# Designing a minibinder for a Streptomyces DUF4873 protein

The target is a DUF4873 domain-containing protein from Streptomyces.

Target sequence: MNDDEVYDGPASLTVAGVAQEARVRLAGRIDPIDGKYHWQGTVVAASSPEKLSGGLAVSVTIGSRTAEGRLAEQTPWGSYSITGVGAPPFDQAELD

Starting binder sequence: SPEDAAHEAMLRQFSPKTLRIFLRQTEDYLERAAKDPKADPDAIRAARRHYARIERVLERQNQ

Predicted starting complex, target first:
Amino acid sequence: MNDDEVYDGPASLTVAGVAQEARVRLAGRIDPIDGKYHWQGTVVAASSPEKLSGGLAVSVTIGSRTAEGRLAEQTPWGSYSITGVGAPPFDQAELD
Amino acid sequence: SPEDAAHEAMLRQFSPKTLRIFLRQTEDYLERAAKDPKADPDAIRAARRHYARIERVLERQNQ
């Protein structure tokens, strides 16, 4: 089994109460030192990318799960990095 | 303690299957750290504490 399992698929991103459709690629793991789950990845595509900017707090919803994250600066390729701490919006166990 | 309770509340958001994955990942870290002379003893102690916390949460869910 691969330790670098990834969620790659659709998500809803909500910024300041306004939701949009997106595709995300997310992964995470427990940090054994701080005891918290850390997840990170990219917003690969977004339906309203002009409403995104680095530094924004976002809510990420996949199915019935919603988690809080934060966007980093947009890359030269148009994607955003995103990070979060705590329960992720994807189910780690279902990535198998 | 309040910090411990908050930590356990976070862990309760995960399924038992996922918590077992976390135990394996923490155990893997501890096994590597035991062989690494550069490993920080404070980090090892923290990881053992977190392992025990995950076990406690799992035990409560199985009752």

All structures and binding effects described here are computed predictions, not measurements.

## The target's Pro32 loop and the surface around Tyr37

The binder's Tyr29, on helix 2, rests against the target's Pro32 and Ile33. What does the mutation Y29D do?

Result: A large predicted loss, so the starting binder remains the parent sequence, on which the next design is built. No reliable bound arrangement emerges. Aspartate probably fails to cover these nonpolar residues as the ring does, and its charge is costly to bury.

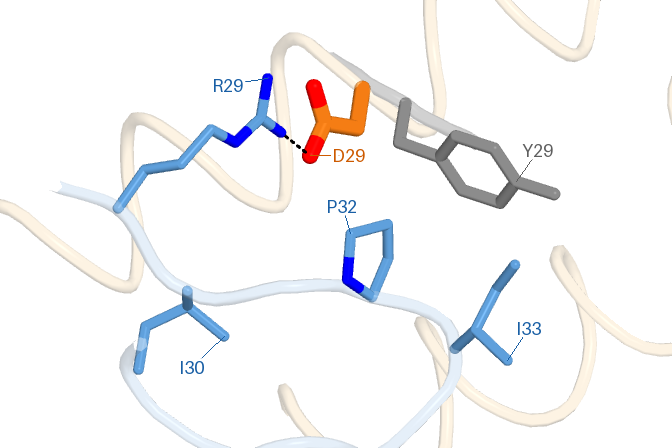
Y29D, with the old side chain in gray, the new one in orange, and target residues Arg29, Ile30, Pro32 and Ile33 in blue. The close-ups each come from a single predicted structure, whose polar contacts are dashed; a bond that most other predictions lack is treated as absent in the text.

On binder helix 3, His50 touches target Ile33, Asp34 and Gly35 and hydrogen-bonds to the Ile33 backbone. How does H50N fare?

Result: The modelled interface improves, and H50N enters the parent sequence. Asn50 hydrogen-bonds to the backbone of both Pro32 and Ile33 while still touching Gly35. Its compact amide seems better matched to this loop's backbone.

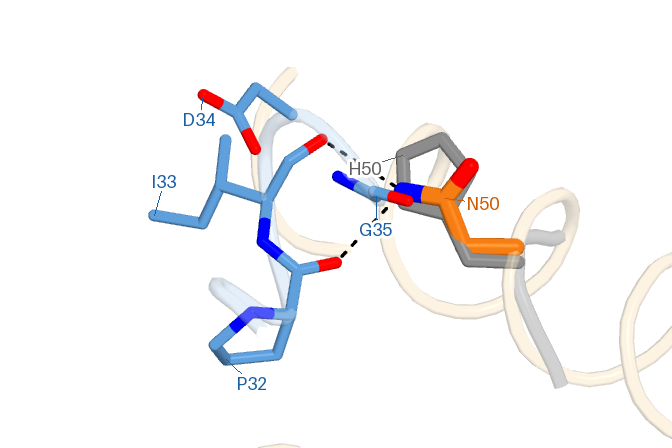
H50N beside target Pro32, Ile33, Asp34 and Gly35.

The binder's Phe22, on helix 2, lies against target Ile30 and Tyr37. What happens with F22H?

Result: It is predicted to weaken binding, so Phe22 stays. Histidine reaches the same partners, but its smaller, more polar ring probably suits this hydrophobic surface less well.

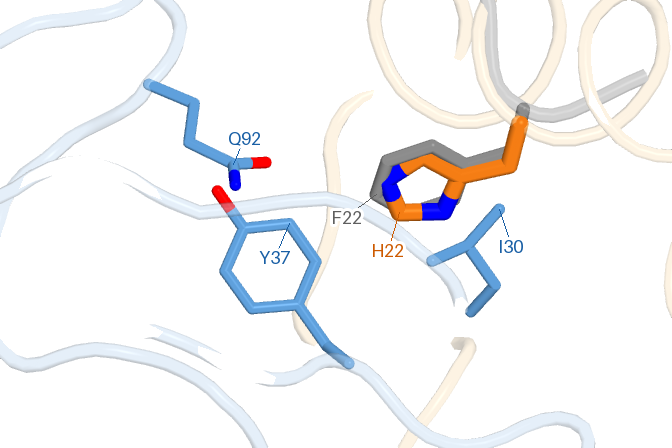
F22H with target Ile30, Tyr37 and Gln92.

Gln13, on binder helix 1, contacts target Ala87. Does adding a charge through Q13E matter?

Result: The prediction hardly moves, and the parent sequence keeps glutamine. Glu13 makes the same contact, plausibly because the two side chains are so alike in shape.

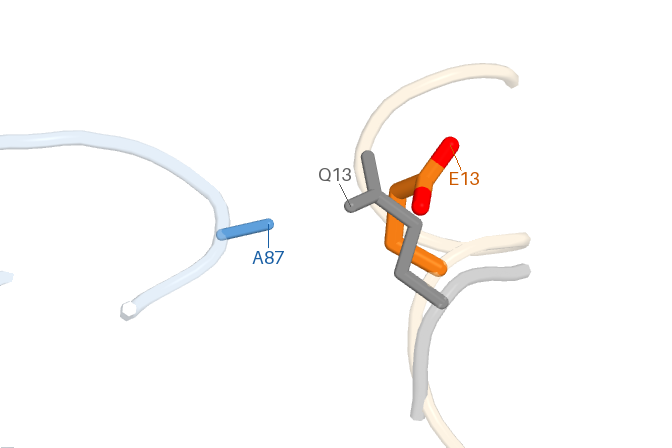
Q13E next to target Ala87.

Leu11, also on binder helix 1, only grazes target Ile30. What comes of L11F?

Result: The mutation is predicted to be harmless, but brings no gain and is not kept. Phe11 sits more fully against Ile30, while binder His7 loses its hydrogen bond to the target's Gly35 backbone. These effects may cancel.

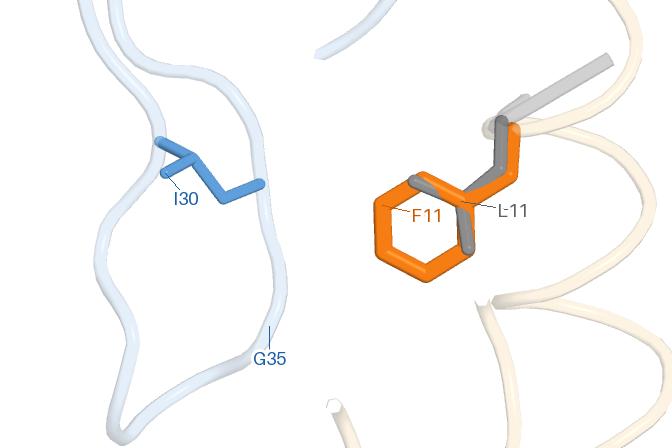
L11F near target Ile30 and Gly35.

## The target's Ala87–Ala93 stretch

The binder's Thr18, early in helix 2, leans on target Gln92. What is the effect of T18E?

Result: A predicted gain, and T18E is carried forward. Glu18 forms a salt bridge with target Arg65, hydrogen-bonds to the Gln92 backbone, and lies along Asp91, Gln92 and Ala93. These interactions apparently outweigh any repulsion from the negatively charged Asp91.

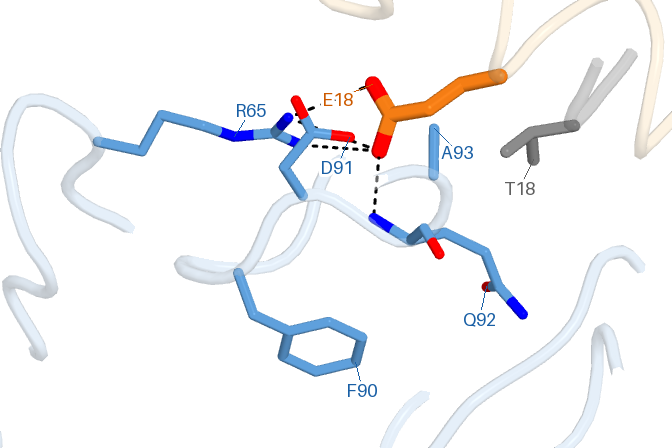
T18E among target Arg65, Phe90, Asp91, Gln92 and Ala93.

Phe14, in the loop between binder helices 1 and 2, nestles against target Tyr37, Ala87 and Pro88. How does the F14L design compare?

Result: The modelled interface deteriorates sharply, and the design is dropped. Leu14 retains only Ala87. Although hydrophobic, leucine probably lacks the reach and flat face to meet the tyrosine and proline rings.

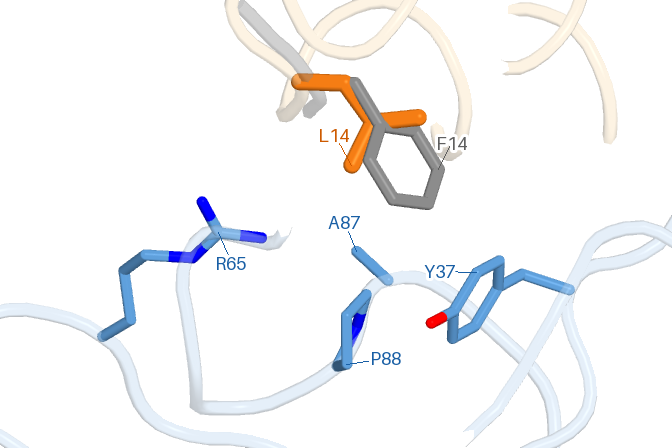
F14L with target Tyr37, Arg65, Ala87 and Pro88.

The binder's Glu18 pairs with target Arg65 and contacts Asp91 through Ala93. What follows from E18S?

Result: This mutation is predicted to be harmful, so glutamate remains. Ser18 merely brushes Gln92, without the salt bridge or backbone hydrogen bond. Removing the charge near Asp91 does not appear to repay those losses.

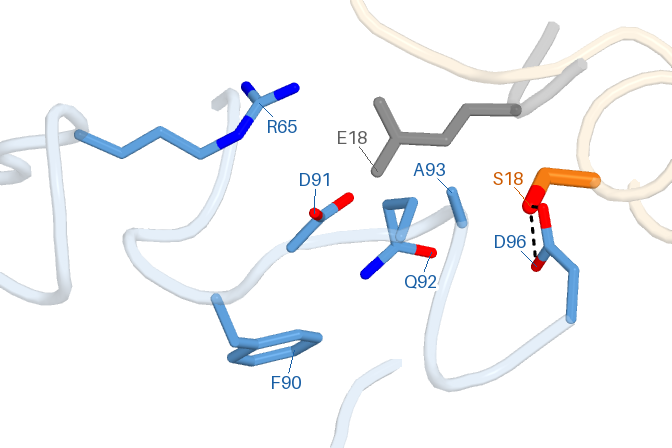
E18S among target Arg65, Phe90, Asp91, Gln92, Ala93 and Asp96.

What if F14W puts a larger ring where binder Phe14 meets target Tyr37, Ala87 and Pro88?

Result: It is predicted to weaken binding greatly, and Phe14 is retained. Trp14 keeps those partners, but binder Gln13 leaves target Ala87, and binder Glu18 loses its packing against Asp91 and its bond to the Gln92 backbone. The extra bulk may unsettle neighbouring contacts.

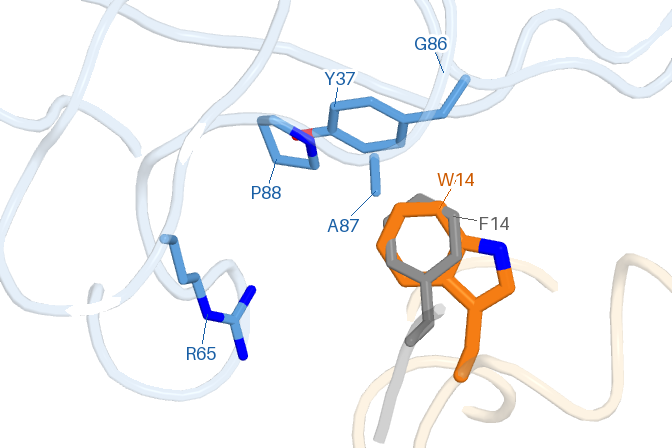
F14W with target Tyr37, Arg65, Gly86, Ala87 and Pro88.

## Along the target from Pro32 to Lys36

Ala47, on binder helix 3, sits against target Pro32. How does the interface respond to A47D?

Result: The predicted loss is large, and the parent sequence is unchanged. The binder can no longer be placed on the target with confidence. A close nonpolar contact probably cannot accommodate a bigger, charged group.

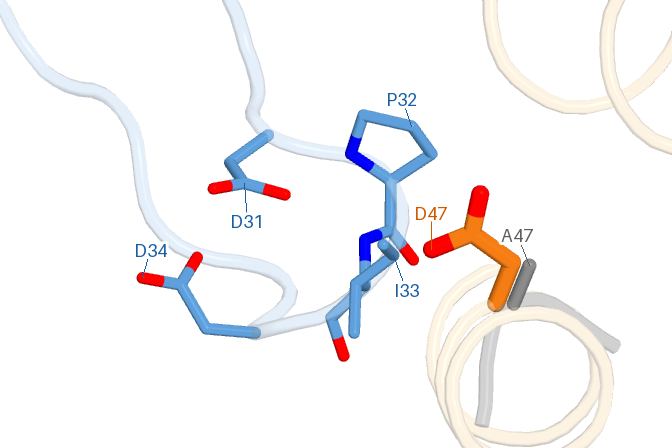
A47D laid onto the parent sequence's pose, with target Asp31, Pro32, Ile33 and Asp34.

In the parent sequence, His7 on helix 1 touches target Gly35 and hydrogen-bonds to its backbone. What does H7N bring?

Result: H7N is predicted to strengthen binding and joins the parent sequence. Asn7 hydrogen-bonds to target Lys36 and the Asp34 backbone, suggesting that a short amide fits this polar edge. Elsewhere, binder Met10 gains contact with target Tyr37, while binder Gln25 parts from target Ile30.

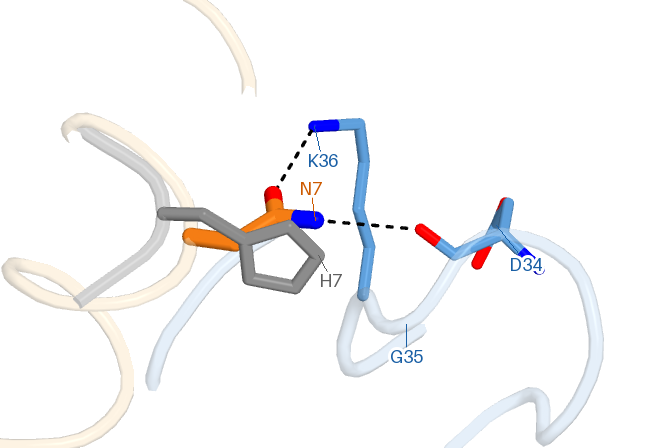
H7N beside target Asp34, Gly35 and Lys36.

The binder's Ala46, on helix 3, touches target Ile33. What does a long, charged side chain do in A46K?

Result: Predicted binding is about the same, and alanine stays. Lys46 still contacts Ile33, perhaps through its hydrocarbon stem, leaving the charged tip in water.

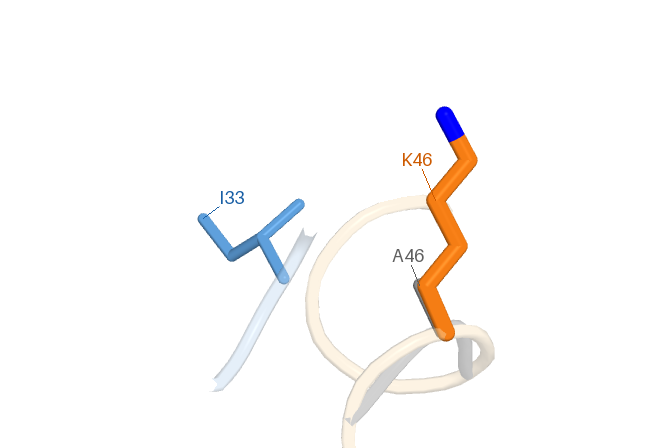
A46K next to target Ile33.

Binder Asn50 hydrogen-bonds to the target backbone at Pro32 and Ile33 and touches Gly35. How does N50F turn out?

Result: The modelled interface deteriorates severely, so Asn50 is kept. Phe50 contacts target Ile30 instead, and its ring cannot make those hydrogen bonds, a likely cause of the decline. Other contacts shift too: target Pro32, for example, gains binder Ala46 but loses binder Tyr29.

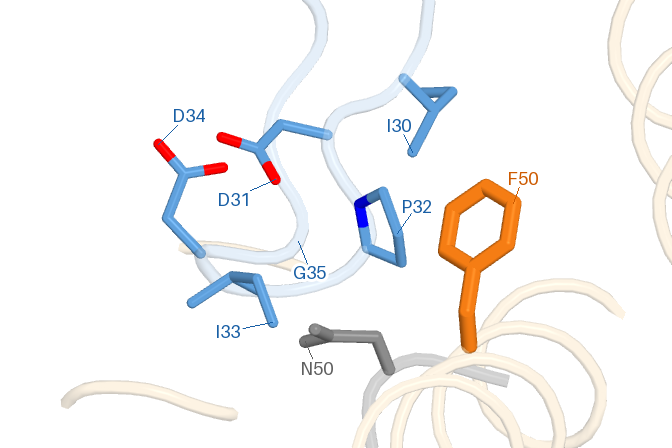
N50F with target residues Ile30 through Gly35.

## An outlying binder loop and the rim around target Ile30

Pro37, in the loop between binder helices 2 and 3, has no lasting contact with the target. Does P37G make a difference?

Result: No appreciable change is predicted, and the mutation is set aside. Gly37 also stays clear of the target, which may explain the tolerance, although binder Met10 loses contact with target Tyr37.

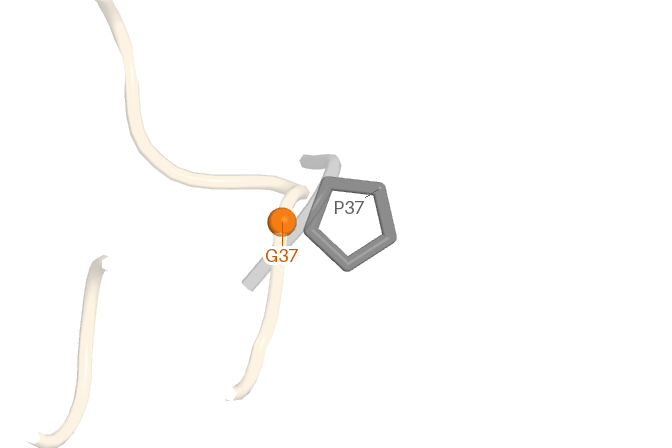
P37G, with no target residue near enough to be drawn.

Thr26, on binder helix 2, skims target Ile30 and Pro32. What about T26I?

Result: The modelled interface holds level, and Thr26 stays. Ile26 settles against both residues, and binder Phe22 and Gln25 gain contacts. However, binder Asn7 loses its hydrogen bonds to the target and Met10 leaves target Tyr37, possibly offsetting the added packing.

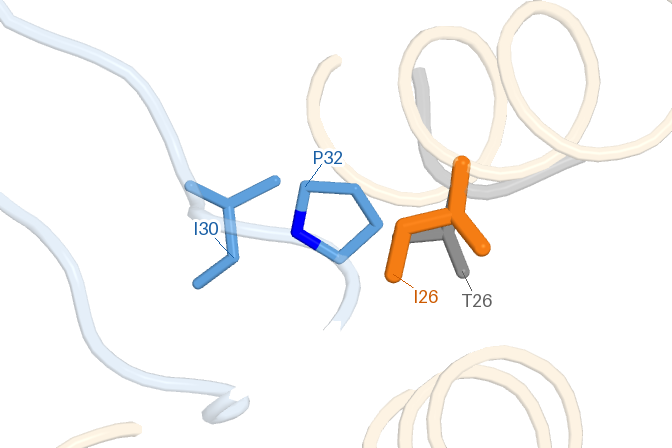
T26I near target Ile30 and Pro32.

Binder Leu11 makes only glancing contact with target Ile30. What happens when L11I moves its branch point?

Result: The design is predicted to be neutral and is not adopted. Ile11 only just reaches target Ile30 and Gly35, so it probably contributes little.

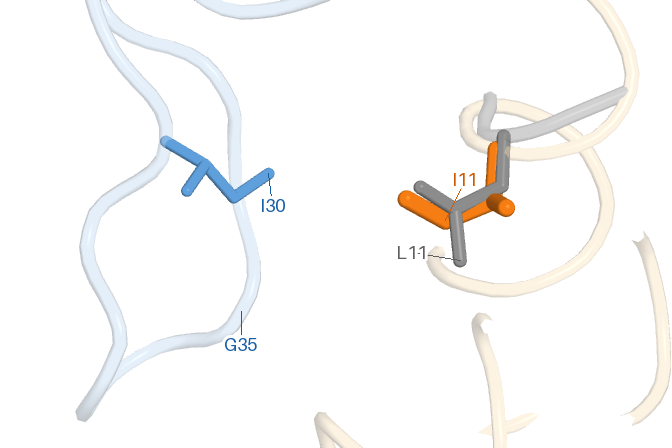
L11I near target Ile30 and Gly35.

## The interface as a whole

The best design carries H7N, T18E and H50N, which together give a large predicted gain over the start.

Final binder sequence: SPEDAANEAMLRQFSPKELRIFLRQTEDYLERAAKDPKADPDAIRAARRNYARIERVLERQNQ

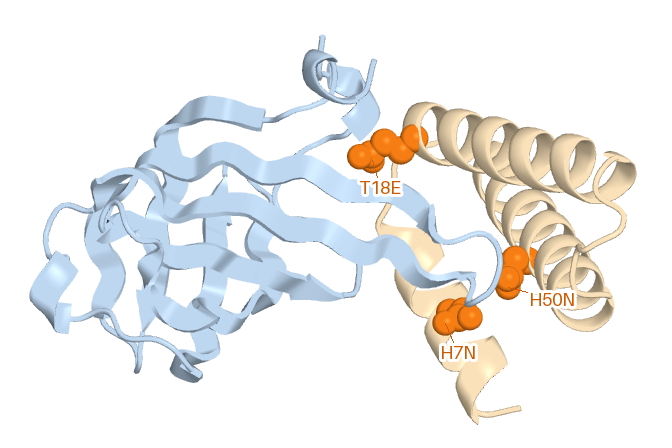
The final complex, with the target in pale blue, the binder in pale orange, and side chains that differ from the start as orange spheres.

The predictions favor a binder with aromatic rings over the target's nonpolar surfaces: Phe14 on Tyr37, Ala87 and Pro88; Phe22 on Ile30 and Tyr37; and Tyr29 on Pro32 and Ile33. The binder's small Ala47 also suits target Pro32.

They also favor polar side chains of suitable reach. Asparagines at binder positions 7 and 50 hydrogen-bond to the target's Pro32–Lys36 stretch, mostly through its backbone, and glutamate at 18 reaches target Arg65 and the Gln92 backbone. The mutations tried at binder positions 11, 13, 26, 37 and 46 make little predicted difference.

The binder changes they weigh against are aspartate at 29 or 47, leucine or tryptophan at 14, histidine at 22, a short side chain at 18, and phenylalanine in place of the amide at 50.